Engineer: The target is a Mrr-like N-terminal domain-containing restriction system protein from Lactobacillales: MIDYKTLRQDKNGIPVRQMYYGIVLKVAIKEKESWTKPNLIDKLKKEVPLPPDLSTFKNPKSKHTIEYLHIDNAIHDLMFRGEAIKHSDRQHYVITDIGKKYIKKMVFILLSMVQSNHK

The starting design is an 89-residue minibinder: MPRRKMNEDDYTLEELIDMYKDYLFMASYNIDWLYDLIDEFIEAVKSGDREKAEEAREEIKITIDEIESDANYLEETRKAIEKKIRKLQ

In silico complex, binder last:
Amino acid sequence: MIDYKTLRQDKNGIPVRQMYYGIVLKVAIKEKESWTKPNLIDKLKKEVPLPPDLSTFKNPKSKHTIEYLHIDNAIHDLMFRGEAIKHSDRQHYVITDIGKKYIKKMVFILLSMVQSNHK
Amino acid sequence: MPRRKMNEDDYTLEELIDMYKDYLFMASYNIDWLYDLIDEFIEAVKSGDREKAEEAREEIKITIDEIESDANYLEETRKAIEKKIRKLQ
């Protein structure tokens, strides 16, 4: 369980998509075969729990919360920019060999979880 | 630019339209955030707070990257939607 206050936040206090890159991969690699997006997002919400005012925050015109959109965008970045995740079929996803290497080297996490130390 | 092209066969038309709306909303959200970050940078520079100015500058760079990524996804999703529509007629 990760304290969201240690993660870089957007204007409303919600972790930005880059903070989710490494967390998505760490949660996804625990799935043995493949996973669905709803199941992964539910596990991510348990790994980085937000207080109710942040976890329910959304624009009235959007069908999704900002938390959901940051996570979803992180998944899409990992898939389309990083090639770390791919579809195994319409509903399911798997980690690629590239994604497994990123977890071990922590290179992708530098873009999402390593914060600048300005002291 | 995305390294991997979006395959329209992985999604229904409804899913692609939902994705398009989500990317559009997130681009707008990040543009609003960028406005605030620019103000933070300007104020830090005016006050001589070099640490805050450097932090704001870095966050601006990250936010611009997110906007660019959302815009690229908008274009890729638009192309996928057009392919789905062509298959109907």

Where do they meet?

Analyst: The binder's two helices lie against a largely helical target surface that includes Leu69, Asn73, His76, Asp77, Phe80 and Arg81, along with Arg17 and loop residues such as Arg8. The binder's N-terminal loop reaches target Phe80 and His87. Every structure and binding effect here is computed by a prediction model, not measured.

Engineer: The first candidate is Asn72Arg, in the binder's second helix. What does the asparagine touch?

Analyst: Nothing on the target consistently, and the change leaves predicted binding about level. Arginine finds no lasting partner either, so the starting design remains the incumbent, the best so far.

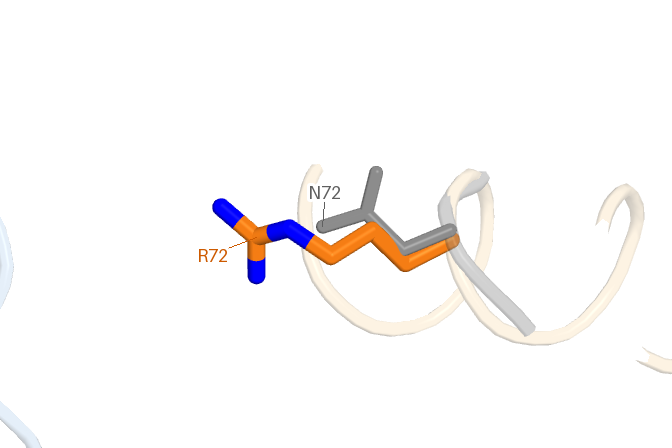
Asn72Arg, with no target residue near enough to draw; close-ups show old side chains in gray, new ones in orange and target residues in blue. These views use one predicted model apiece and draw its polar contacts as dashes; only those that persist from model to model count as bonds in the text.

Engineer: Binder Ser69, in the same helix, hydrogen-bonds to target Asp77. What about Ser69Gln?

Analyst: The modelled interaction holds steady. Glutamine gives up that bond and rests against target Arg81, perhaps an even trade. Serine stays.

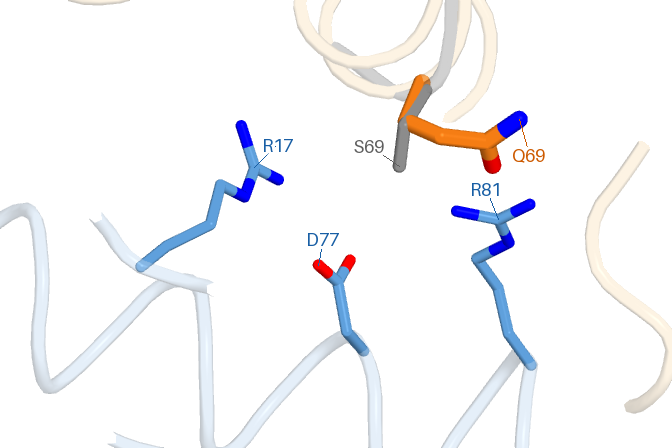
Ser69Gln with target Arg17, Asp77 and Arg81.

Engineer: Arg3, in the binder's N-terminal loop, grazes target Phe80, Arg81 and Glu83. How does Arg3Gln fare?

Analyst: No real shift in affinity is expected. Glutamine makes no persistent contact, which suggests the arginine side chain adds little. The incumbent stands.

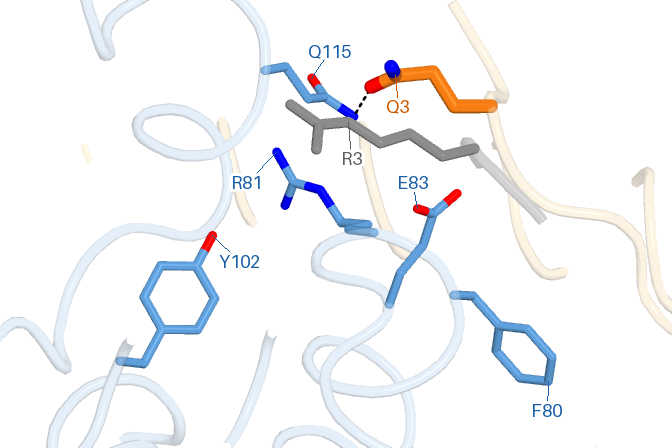
Arg3Gln with target Phe80, Arg81, Glu83, Tyr102 and Gln115.

Engineer: Tyr23, in the binder's first helix, lies against target His76 and hydrogen-bonds to it. What does Tyr23Phe do?

Analyst: It gives a predicted gain and becomes the incumbent. Phenylalanine keeps the ring against His76 without the hydrogen bond, while binder Tyr73 stops packing against target Asp77. The ring is probably what matters, and the hydroxyl may not repay the cost of shedding its water.

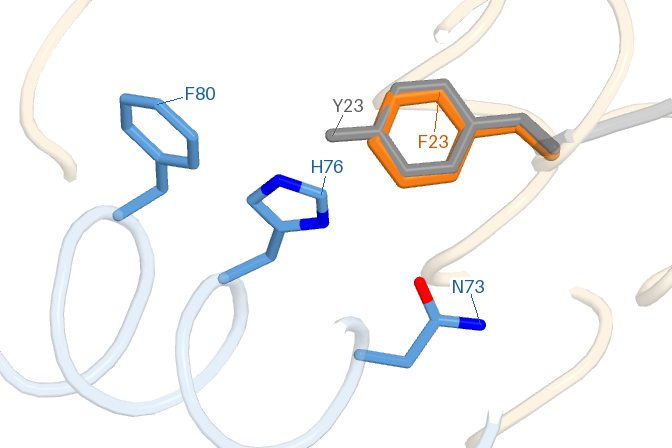
Tyr23Phe with target Asn73, His76 and Phe80.

Engineer: Met6, in the binder's loop, leans on target Phe80. What happens with Met6Glu?

Analyst: The modelled interaction gets much weaker, so methionine stays. Glutamate has no stable contact, binder Arg4 loses its backbone hydrogen bond to Phe80, and binder Asp10 leaves target His87. New hydrogen bonds to target Arg90 and Asn73 do not compensate. Methionine likely anchors the loop on the aromatic ring, a job that suits a charged carboxylate poorly.

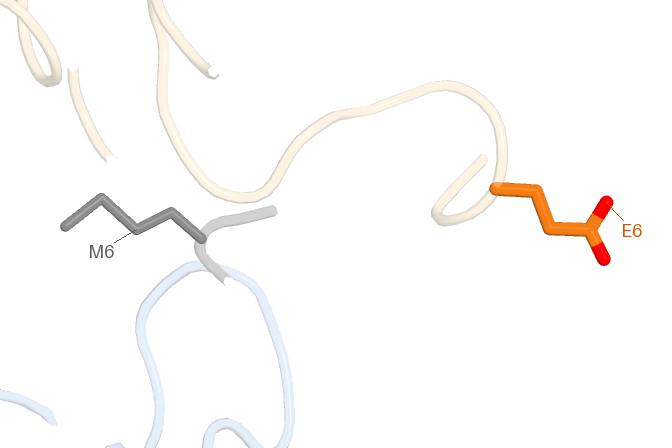
Met6Glu, with the old binder overlaid on the new pose and no target residue within drawing range.

Engineer: Glu58, in the binder's second helix, has no regular partner on the target. And Glu58His?

Analyst: Predicted affinity is essentially the same. Histidine also fails to settle against the target, and the change is dropped.

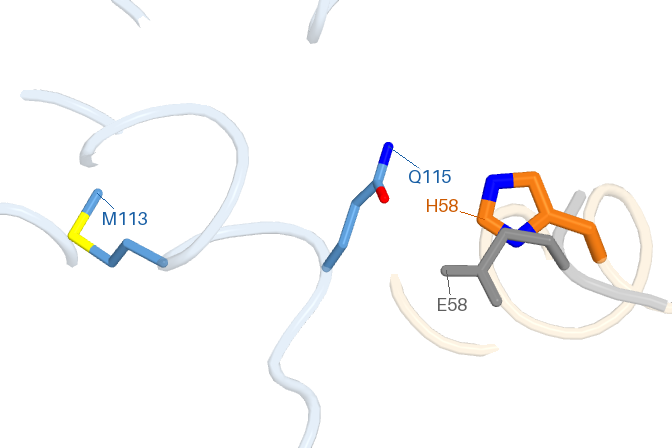
Glu58His with target Met113 and Gln115.

Engineer: Binder Tyr73, on that helix, touches target His76 and Phe80 and hydrogen-bonds to Asp77 and the backbone of His76 and Asp77. What comes of Tyr73Leu?

Analyst: Neither a gain nor a loss is predicted, and tyrosine stays. Leucine still covers His76 and Phe80 without the hydrogen bonds, while binder Glu66 lets go of target Gln18. Nonpolar contact may be this position's main contribution.

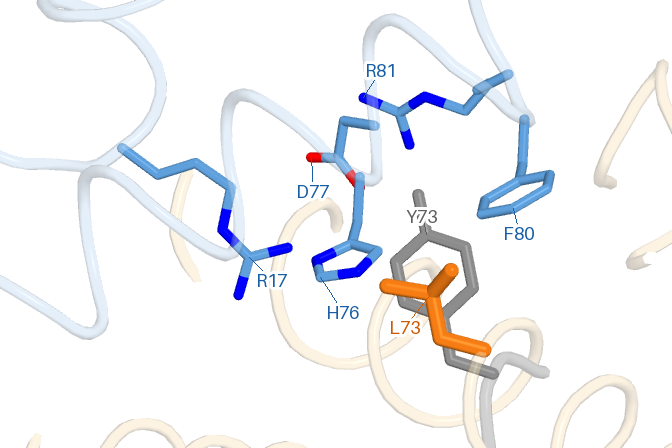
Tyr73Leu with target Arg17, His76, Asp77, Phe80 and Arg81.

Engineer: Lys5, in the binder's loop, only brushes target Phe80. How about Lys5Pro?

Analyst: The modelled interaction is about as strong as before. Proline brushes Phe80 too, binder Arg4 stops resting on that ring, and binder Lys61 meets target His118. The loop seems to tolerate a stiffer residue here, but the incumbent is unchanged.

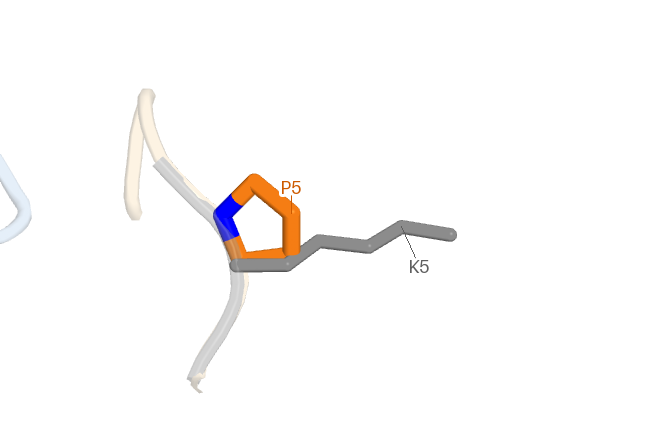
Lys5Pro, with no target residue close enough to show.

Engineer: Glu59, in the binder's second helix, sits against target Arg8. What does Glu59Asp bring?

Analyst: It is expected to enhance affinity, and it joins Phe23 in a new incumbent. Aspartate forms a salt bridge with Arg8, as does binder Glu55, and binder Glu58 now touches the same arginine. Binder Phe23 also reaches target Asn73, though binder Asp22 loses its hydrogen bond to target His64. The charge is the same, so the shorter side chain probably places it better and lets neighboring acids gather around Arg8.

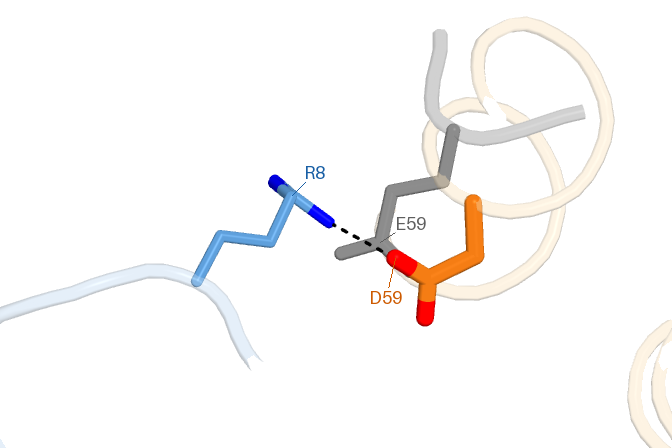
Glu59Asp with target Arg8.

Engineer: Met19, in the binder's first helix, just reaches target His76. What about Met19Leu?

Analyst: The prediction hardly moves, so methionine remains. Leucine skims target Asp72 and His76, and binder Tyr11 packs less against target His87. Both side chains seem too peripheral to matter much.

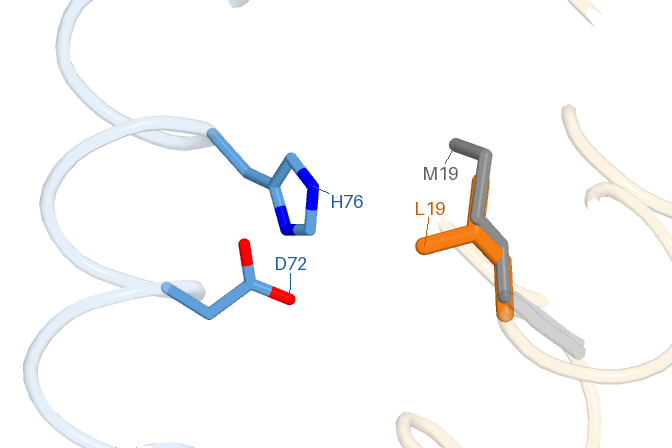
Met19Leu with target Asp72 and His76.

Engineer: Trp33, further along that binder helix, covers target Asp10, Lys11 and Val16. How does Trp33Tyr compare?

Analyst: It comes out even in predicted binding and is not adopted. Tyrosine loses Val16 but keeps target Asp10 and Lys11, so a smaller aromatic ring appears sufficient.

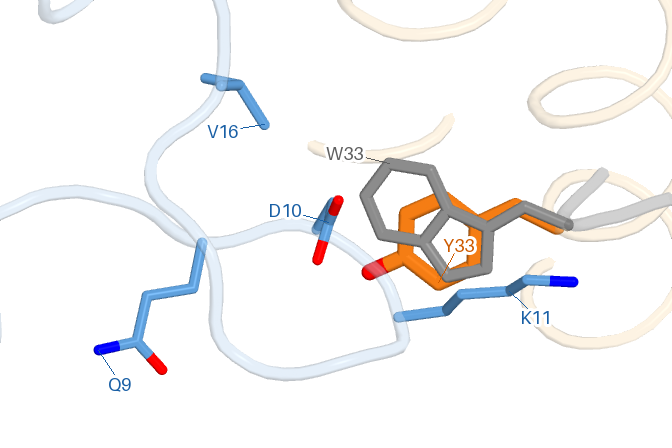
Trp33Tyr with target Gln9, Asp10, Lys11 and Val16.

Engineer: Asp70, in the binder's second helix, forms a salt bridge with target Arg17. What follows from Asp70Glu?

Analyst: Expected affinity stays about where it is. Glutamate keeps the bridge, so this pairing seems to accept either length of acid. The incumbent keeps aspartate.

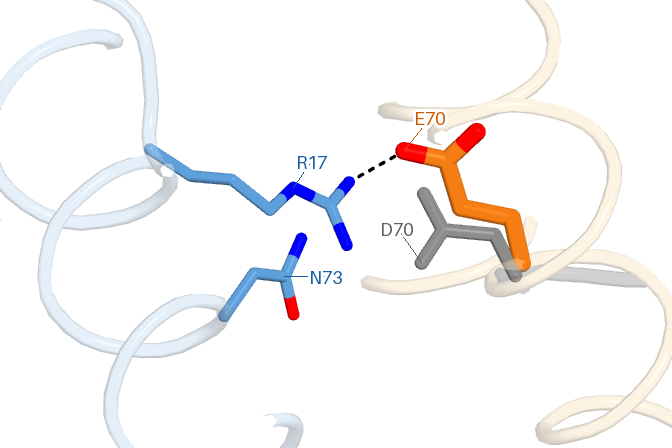
Asp70Glu with target Arg17 and Asn73.

Engineer: Tyr11, in the binder's loop, rests on target His87 and hydrogen-bonds to it. What does Tyr11Lys do?

Analyst: The result is a predicted loss, and tyrosine is retained. Lysine finds no dependable contact. Binder Arg3 and Arg4 lose their backbone hydrogen bonds to target Phe80, Arg3 ends up near the like-charged target Arg81, and binder Asp10 picks up target Arg90. Tyrosine plausibly holds the loop in place, which a flexible cation may not manage on this basic patch.

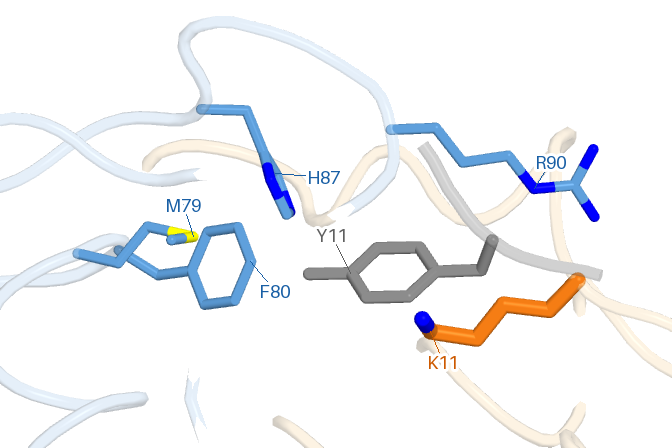
Tyr11Lys with target Met79, Phe80, His87 and Arg90.

Engineer: Binder Phe23 now lies against target Asn73 and His76. What is the effect of Phe23Ile?

Analyst: That change is expected to reduce affinity, so phenylalanine stays. Isoleucine holds neither contact, and a new hydrogen bond from binder Glu66 to the backbone of target Arg17 does not make up for it. Tyrosine and phenylalanine both reach His76, which suggests the position needs a ring's length and flat face, beyond simply being hydrophobic.

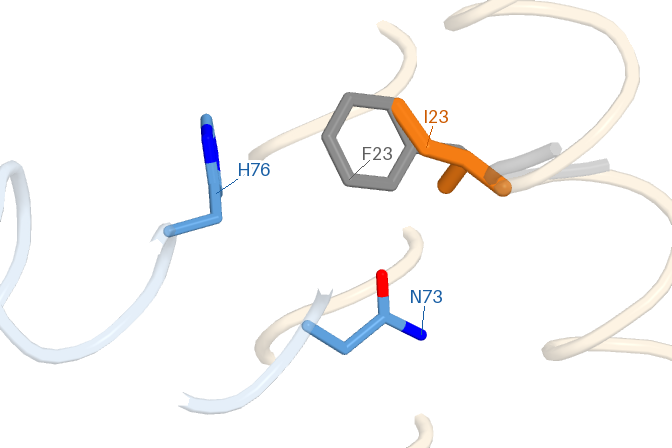
Phe23Ile with target Asn73 and His76.

Engineer: Glu66, in the binder's second helix, lies alongside target Arg17. And Glu66Gln?

Analyst: The modelled interaction gets neither stronger nor weaker, leaving the incumbent in place. Glutamine touches target Arg17 and Gln18 amid small rearrangements, including a hydrogen bond from binder Asp65 to Gln18. The charge here seems dispensable, perhaps because binder Asp70 already pairs with Arg17.

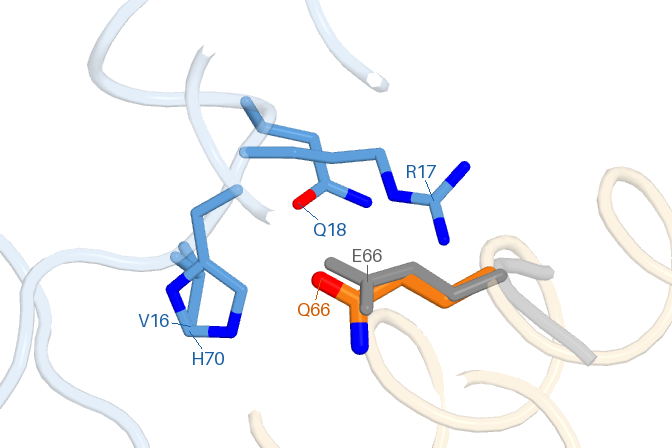
Glu66Gln with target Val16, Arg17, Gln18 and His70.

Engineer: Binder Lys5 still makes glancing contact with target Phe80. What about Lys5Val?

Analyst: Predicted binding is much the same, and lysine stays. Valine has no sustained contact, and binder Arg3 comes away from target Arg81. With lysine, proline and valine all comparable, this side chain probably contributes little.

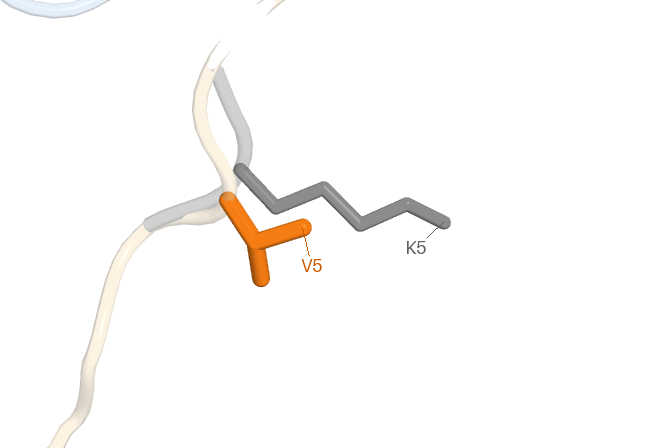
Lys5Val, with no target residue near enough to appear.

Engineer: Which design is best overall?

Analyst: The one carrying Tyr23Phe and Glu59Asp. It shows a large predicted gain over the start, and its interface is modelled with confidence: MPRRKMNEDDYTLEELIDMYKDFLFMASYNIDWLYDLIDEFIEAVKSGDREKAEEAREDIKITIDEIESDANYLEETRKAIEKKIRKLQ

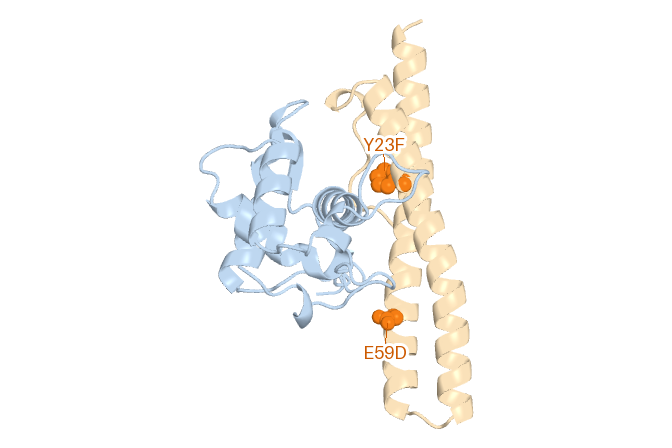
The final complex, with the target pale blue, the binder pale orange and the side chains changed by Tyr23Phe and Glu59Asp as orange spheres.

Engineer: So what does this target want from a binder?

Analyst: The predictions favor a nonpolar side chain at binder position 6 against target Phe80, and tyrosine at 11 against target His87. Both appear to secure the loop's backbone hydrogen bonding to Phe80. At binder position 23 they favor phenylalanine against target Asn73 and His76, and at 59 a short acid facing target Arg8.

Other contacts allow some choice: either acid at binder position 70 for target Arg17, tyrosine or leucine at 73 over target His76 and Phe80, and either aromatic tried at 33. Binder Phe25, Met26 and Tyr29 also line the modelled interface, and binder Glu15 and Asp65 pair with target Arg90 and Arg81, but these are untested. The substitutions tried at binder positions 3, 5, 19, 58, 66, 69 and 72 make little predicted difference.

The predictions argue against putting charged residues in place of the binder's loop anchors, above all Met6, and against trading the ring at 23 for a shorter, branched side chain.